# Designing a nanobody against an Lrp/AsnC family regulator

The target is an Lrp/AsnC family transcriptional regulator from a Candidatus Bathyarchaeota archaeon.

Target sequence: MLSYVLLKVKPGYDRKVLQELSELTQVKEAETVYGEYDLIVKVDIETLDDLDDFVFNTLRKIAGIEKTTTLLTSEILGEETDVTK

Starting nanobody, numbered sequentially: QVQLVESGGGLVQPGGSLRLSCAASGSIAEYDRRGWYRQAPGKQRELVAHIGSRGGTNYADSVKGRFTISRDNAKNTVYLQMNSLKPEDTAVYYCNEEAFYVNFETLTLRLIYESWGQGTQVTVSS

All structures and binding outcomes here are computed predictions rather than measurements.

## Asn103Ser and Leu109Ile

In the nanobody's CDR3, Asn103 grazes the target's Leu18, while Leu109 contacts Ser22, Glu29 and Ala30, sharing a backbone hydrogen bond with Ala30. What do a smaller polar residue and a leucine isomer bring?

Result: The variant is predicted to bind more tightly and becomes the template, the design that further swaps build on. Ile109 adds the target's Leu18 and Leu21, probably fitting better between helix and strand. Ser103 remains peripheral, and the nanobody's Arg54 gains a salt bridge to the target's Glu23.

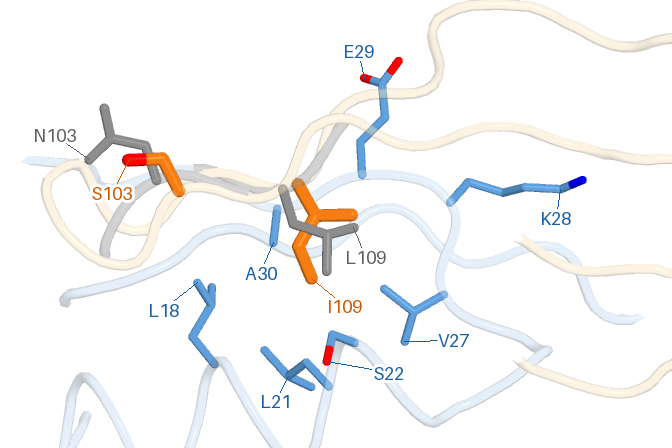
Leu109Ile and Asn103Ser near the target's Leu18, Leu21 and Ala30, with old side chains gray, new ones orange and target residues blue. In every panel, a dashed line is a polar contact in that particular model; some don't hold up in repeat predictions, and the text doesn't count them.

## Leu107Gln and Ile109Phe

Leu107, also in CDR3, touches the target's Asp14, Leu18 and Thr32, and Ile109 lies between helix and strand. Can these sites take an amide and an aromatic ring?

Result: The pair is predicted to weaken binding greatly, and the template stays. No reliable pose emerges, so crowding by the ring is only a guess.

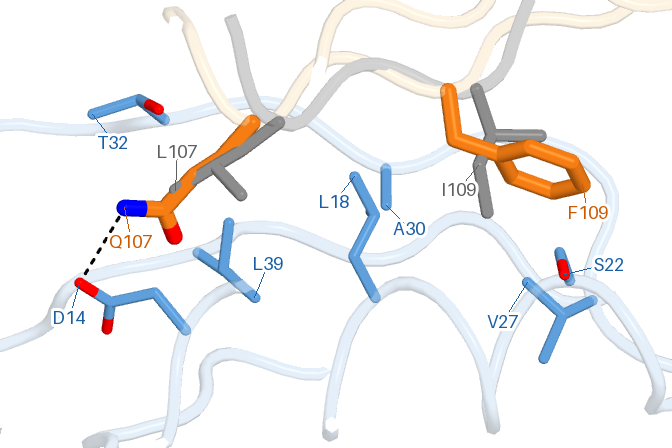
Ile109Phe and Leu107Gln with the target's Asp14, Leu18, Ser22 and Thr32.

## Ile109Lys

Ile109 rests against the target's Leu18, Leu21 and Ala30. How does a long, charged side chain compare?

Result: This variant is predicted to bind more weakly and is set aside. Lys109 hydrogen-bonds to the target's backbone at Ser22, Leu24 and Val27 but loses both leucines. The polar bonds apparently fail to repay the lost hydrophobic contact.

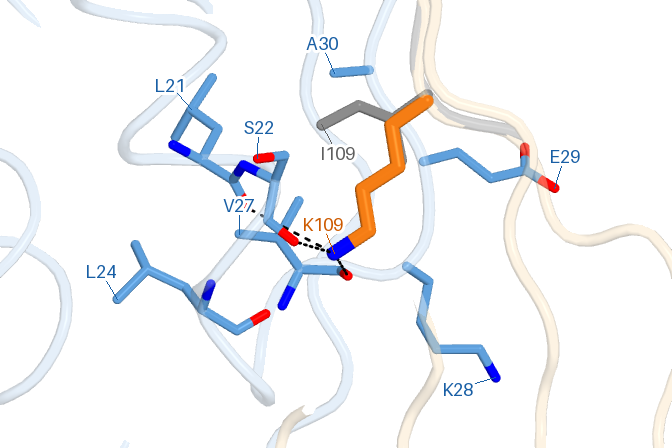
Ile109Lys beside the target's Ser22, Leu24 and Val27.

## Thr108Ser and Ile109Arg

Thr108 skims the target's Leu18 and Ala30, next to the more extensively packed Ile109. What happens with serine and arginine here?

Result: Binding is predicted to be much weaker, so neither swap is kept. Ser108 meets the target's Glu31, and Arg109 bonds to the backbone of Ser22, Val27 and Lys28. Like lysine, it gives up Leu18 and Leu21, a likely cost.

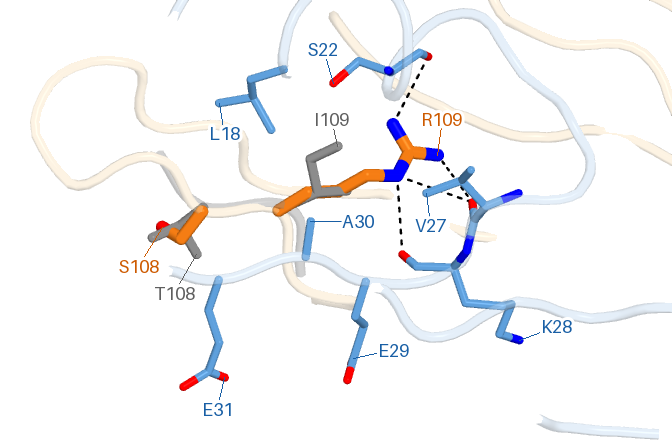
Ile109Arg and Thr108Ser near the target's Ser22, Val27, Lys28 and Glu31.

## Arg54Lys and Ile109Leu

Arg54 in CDR2 forms a salt bridge with the target's Glu23, and Ile109 reaches Leu18 and Leu21. Do close chemical relatives serve equally well?

Result: Together they are predicted to be harmful, leaving the template unchanged. Lys54 makes only a backbone hydrogen bond to the target's Glu23, and Leu109 loses Leu18, Leu21 and Glu29. Either change could be responsible.

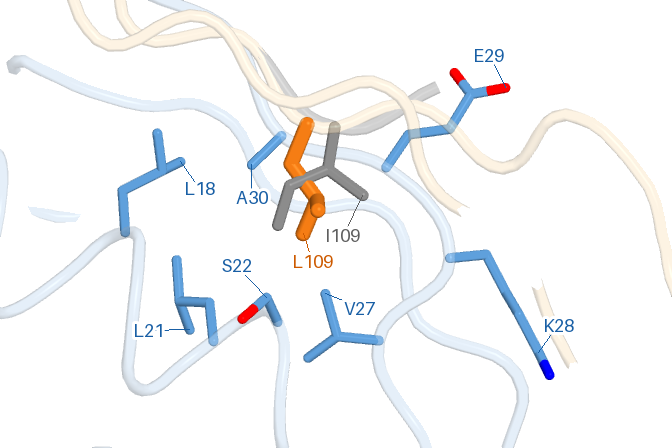
Ile109Leu among the target's Leu18, Leu21, Ser22 and Ala30.

## Arg33Lys and Phe104Met

Arg33 in CDR1 bonds to the target's backbone at Leu24, Thr25 and Val27, close to the positive Lys28. Phe104 in CDR3 covers the target's helix at Arg15, Leu18 and Gln19. What follows from lysine and methionine?

Result: The swaps are predicted to strengthen binding, and both enter the template. Lys33 keeps the bonds to the target's Leu24 and Val27 without the close approach to Lys28, which may ease repulsion. Met104 preserves the helix contacts and adds a backbone hydrogen bond to Arg15.

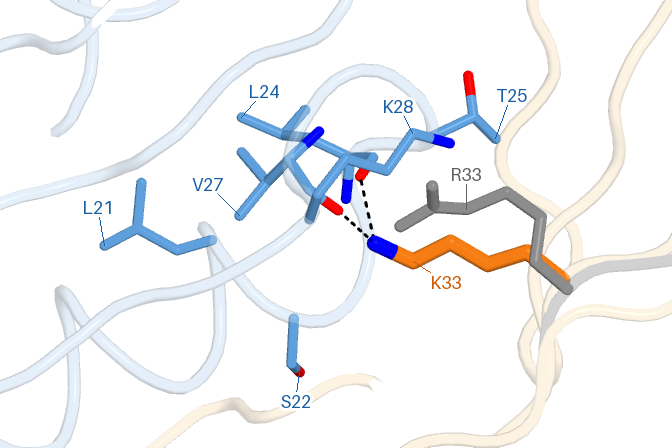
Arg33Lys with the target's Leu24, Thr25, Val27 and Lys28.

## Ile109Leu

Ile109 still contacts the target's Leu18, Leu21, Ser22, Glu29 and Ala30. Does moving its branch by one carbon matter?

Result: This swap alone is predicted to weaken binding, so isoleucine stays. Leu109 retains the backbone bond to the target's Ala30 but no longer packs against its side chain or either leucine. Shape seems to count as well as hydrophobicity.

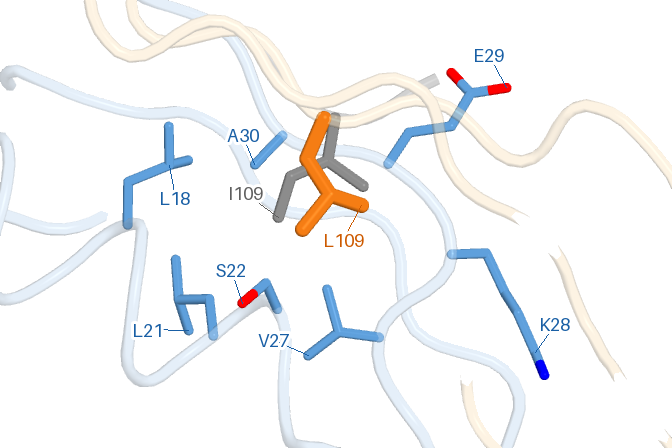
Ile109Leu next to the target's Leu18, Leu21, Ser22 and Glu29.

## Arg54Lys and Leu107Glu

Arg54 pairs with the target's Glu23, while Leu107 lies against Asp14, Arg15, Leu18 and Thr32. How do lysine and an acid fare?

Result: The variant is predicted to bind more weakly and is dropped. Lys54 lacks the salt bridge. Glu107 loses the target's Arg15 and sits near Asp14, where like charges plausibly repel.

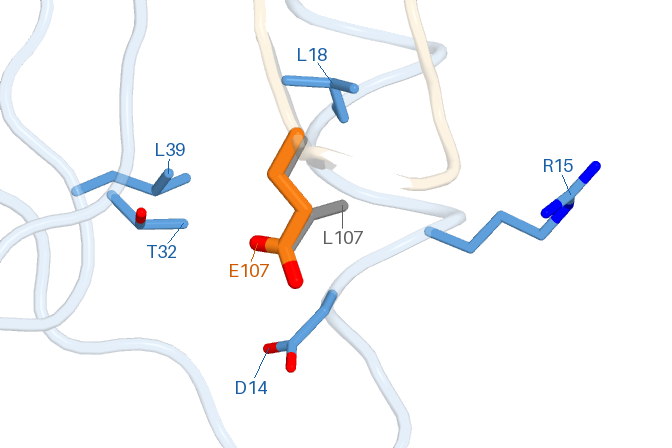
Leu107Glu near the target's Asp14, Arg15, Leu18 and Thr32.

## Lys33Arg and Ile109Leu

Lys33 bonds to the target's backbone at Leu24 and Val27, and Ile109 touches Leu18 and Leu21. What if both return to their starting identities?

Result: The double reversal is predicted to be very harmful and is not adopted. Leu109 again misses the target's leucines, and Arg33 again approaches Lys28. The loss exceeds that of Ile109Leu alone, suggesting that lysine suits position 33 better.

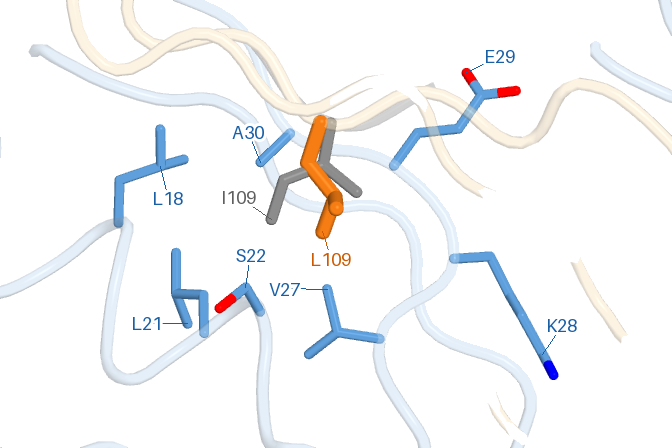
Ile109Leu with the target's Leu18, Leu21, Glu29 and Ala30.

## Leu107Phe and Ile109Phe

Leu107 and Ile109 both lean on the target's Leu18. Is there room for larger hydrophobic side chains?

Result: Far weaker binding is predicted, and the template stands. The model cannot place the nanobody with confidence. Both variants carrying Phe109 behave this way, hinting at limited space, though neither isolates that swap.

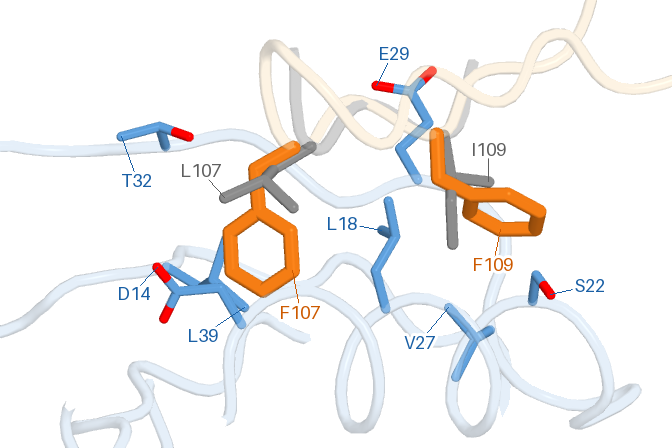
Ile109Phe and Leu107Phe near the target's Asp14, Leu18, Ser22 and Thr32.

## Met104Phe

Met104 covers the target's Arg15, Leu18 and Gln19, with a backbone bond to Arg15. What does restoring the ring do?

Result: The swap is predicted to be harmless, but with no gain the template keeps Met104. Phe104 covers the same residues without the hydrogen bond. This points to Lys33 as the main source of the earlier paired improvement.

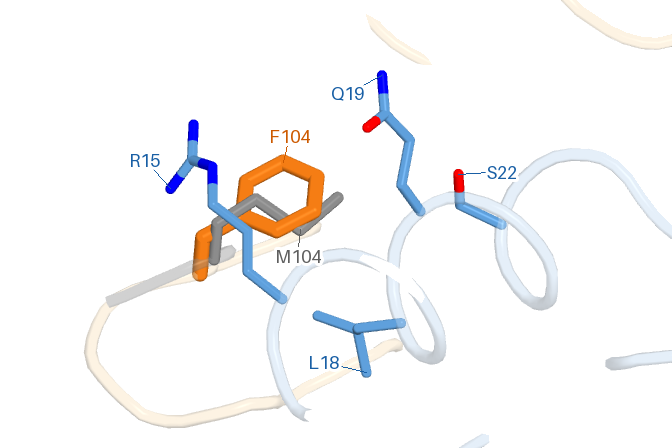
Met104Phe against the target's Arg15, Leu18 and Gln19.

## Thr106Phe and Leu107His

Thr106 in CDR3 only brushes the target's Thr32, whereas Leu107 contacts Asp14, Arg15, Leu18 and Thr32. How do rings behave at these neighboring positions?

Result: They are predicted to weaken binding and are left out. Phe106 gains no contact, and His107 loses the target's Arg15 and Thr32. Reduced packing at 107 is a possible cause.

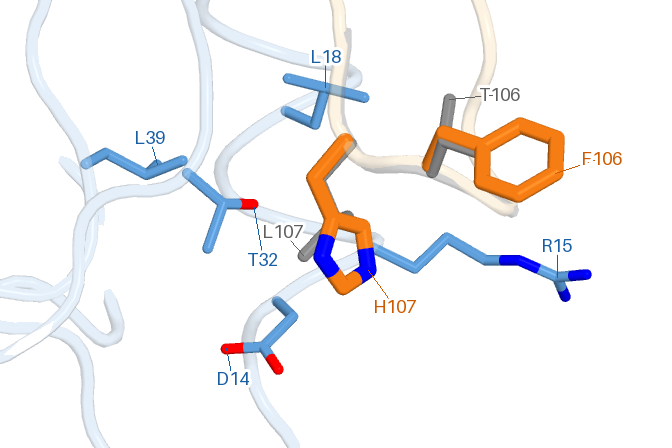
Leu107His and Thr106Phe beside the target's Asp14, Arg15, Leu18 and Thr32.

## Lys33Leu and Glu98Pro

Lys33 donates hydrogen bonds to the target's loop, and Glu98 in CDR3 forms a salt bridge with the target's Lys28. Can nonpolar residues stand in?

Result: The variant is predicted to bind far more weakly and is discarded. Its pose is uncertain. Neither new side chain can make those polar interactions, and proline might also distort CDR3.

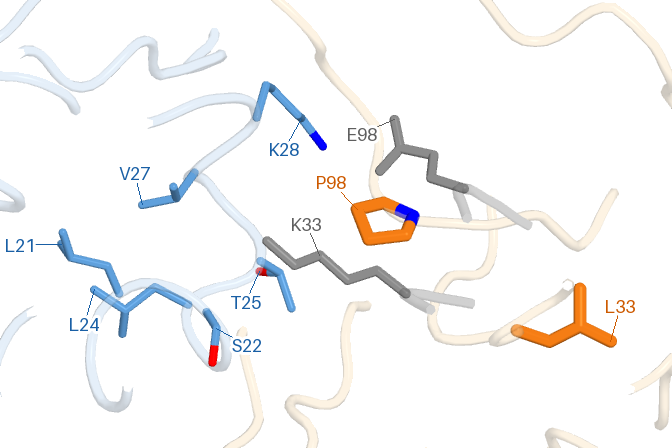
Lys33Leu and Glu98Pro, overlaid on the template's pose, near the target's Leu24, Val27 and Lys28.

## Arg54Leu

Arg54 meets the target's Glu23 through packing, a backbone hydrogen bond and a salt bridge. How much does its charge contribute?

Result: Predicted binding is essentially unchanged, and the template retains arginine. Leu54 keeps the packing and backbone bond, so the salt bridge appears dispensable. The earlier losses with Lys54 may therefore owe more to the accompanying swaps.

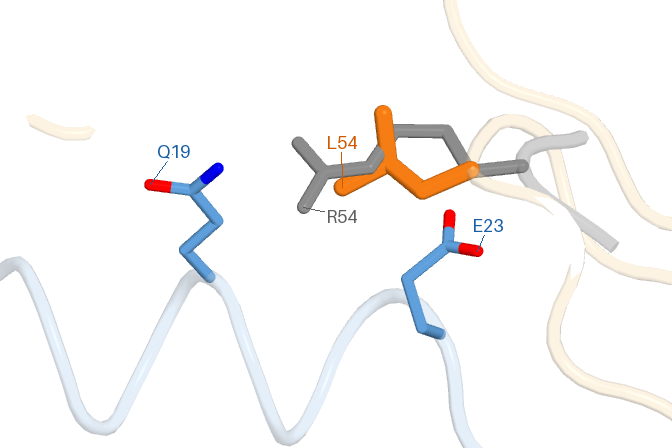
Arg54Leu near the target's Gln19 and Glu23.

## Phe100Met and Thr106Val

Phe100 in CDR3 rests against the target's Lys28, and Thr106 lies at the fringe by Thr32. What do methionine and valine change?

Result: The pair is predicted to be harmful and goes no further. Both touch the same target residues as before, so the contacts do not explain the loss. A ring may simply cover lysine better.

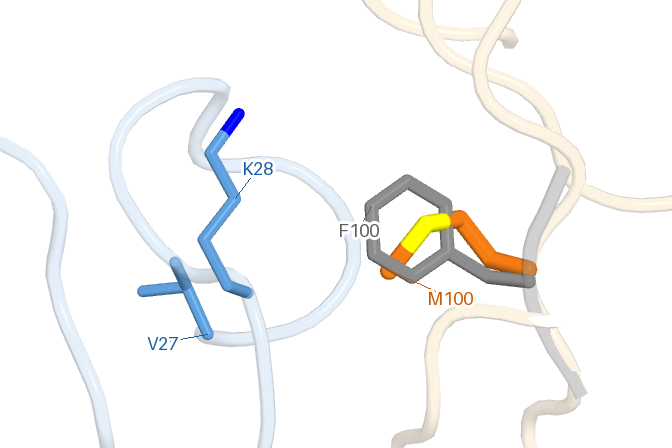
Phe100Met by the target's Val27 and Lys28.

## Phe100Met and Ile109Leu

Phe100 contacts the target's Lys28, and Ile109 spans Leu18, Leu21 and Ala30. How do methionine and leucine work together?

Result: This combination is predicted to bind more weakly, so the template holds. Met100 only grazes the target's Val27 and Lys28, while Leu109 reaches Leu21 and Val27 but misses Leu18. Since Ile109Leu is unfavorable alone, methionine's share is unclear.

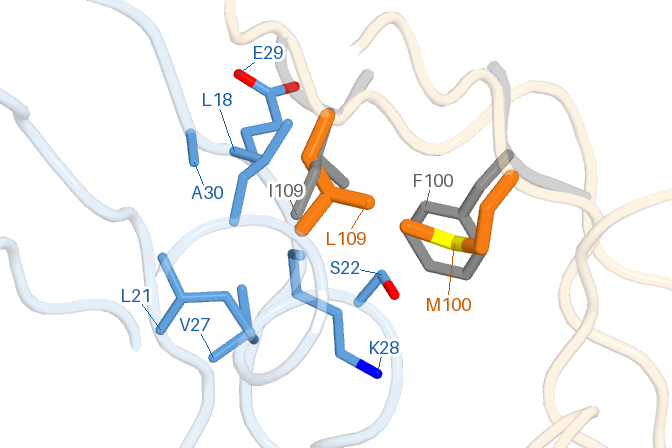
Ile109Leu and Phe100Met with the target's Leu18, Leu21, Val27 and Lys28.

## His50Arg and Thr108Ser

His50 in CDR2 touches the target's Thr25, and Thr108 lightly meets Leu18 and Ala30. What comes of adding a charge and removing a methyl group?

Result: The swaps are predicted to be harmless but no better, and are not carried forward. Arg50 keeps the target's Thr25 while nearing Lys28, and Ser108 stays marginal. New contacts elsewhere, including a hydrogen bond from the nanobody's Ser53 to the target's Glu23, may offset any repulsion.

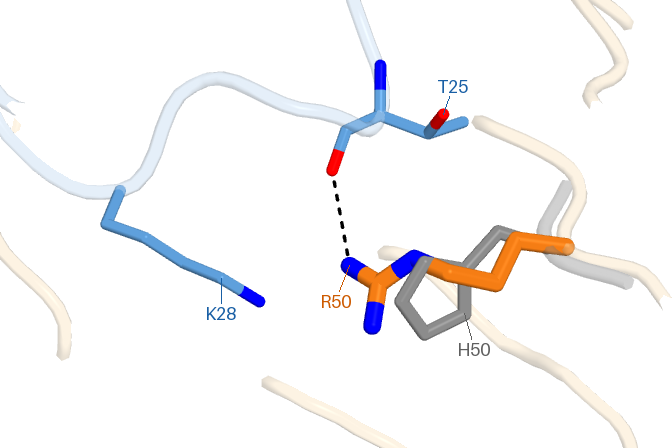
His50Arg near the target's Thr25 and Lys28.

## Gly52Ala

Gly52 in CDR2 makes only faint contact with the target's Thr25. What does one added methyl group do?

Result: The swap is predicted to be helpful and joins the template. Ala52 presses against the target's Glu23, and the nanobody's Ser53, Gly55 and Gly56 gain backbone hydrogen bonds to that residue, although Arg54 loses its salt bridge. Alanine probably steadies the loop in a shape that cradles the glutamate.

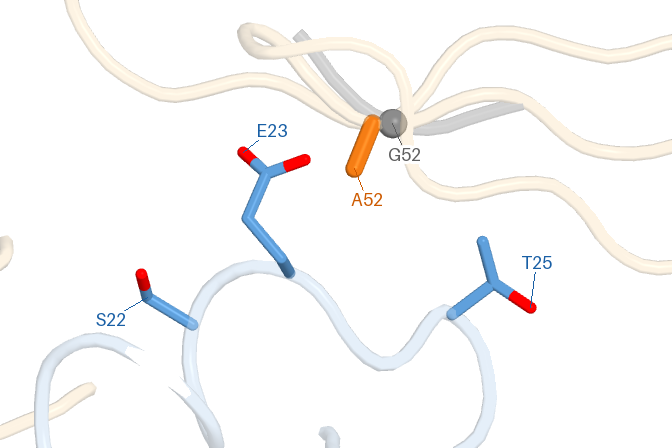
Gly52Ala beside the target's Ser22, Glu23 and Thr25.

## The final design

The best design carries Arg33Lys, Gly52Ala, Asn103Ser, Phe104Met and Leu109Ile. It is predicted to bind far more tightly than the starting nanobody, with a confidently modelled interface.

Final sequence: QVQLVESGGGLVQPGGSLRLSCAASGSIAEYDKRGWYRQAPGKQRELVAHIASRGGTNYADSVKGRFTISRDNAKNTVYLQMNSLKPEDTAVYYCNEEAFYVSMETLTIRLIYESWGQGTQVTVSS

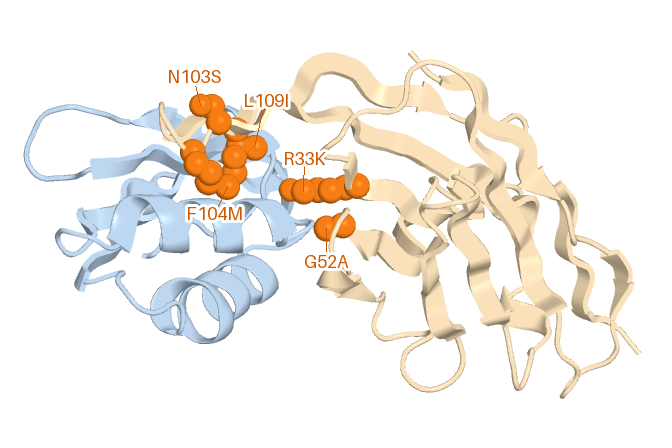
The final complex, with the target pale blue, the nanobody pale orange and side chains that differ from the start as orange spheres.

## What this target wants from a binder

The predictions favor a hydrophobic CDR3 face against the target's helix and adjoining strand. Isoleucine at 109 is the clearest preference, reaching the target's Leu18 and Leu21 while its backbone bonds to Ala30. Position 104 accepts methionine or phenylalanine. Leucine at 107 and phenylalanine at 100 look worth keeping, although their replacements appear only in paired swaps.

The polar side favors lysine at 33 for the target's loop backbone, alongside Glu98 pairing with the target's Lys28. Alanine at 52 lets CDR2 engage the target's Glu23 through backbone bonds, with no apparent need for a charge at 54.

The predictions argue against leucine or positive charge at 109, and against arginine at 33. With less certainty, they also discourage rings at 107 or 109, an acid near the target's Asp14, and removing the polar side chains at 33 and 98 together.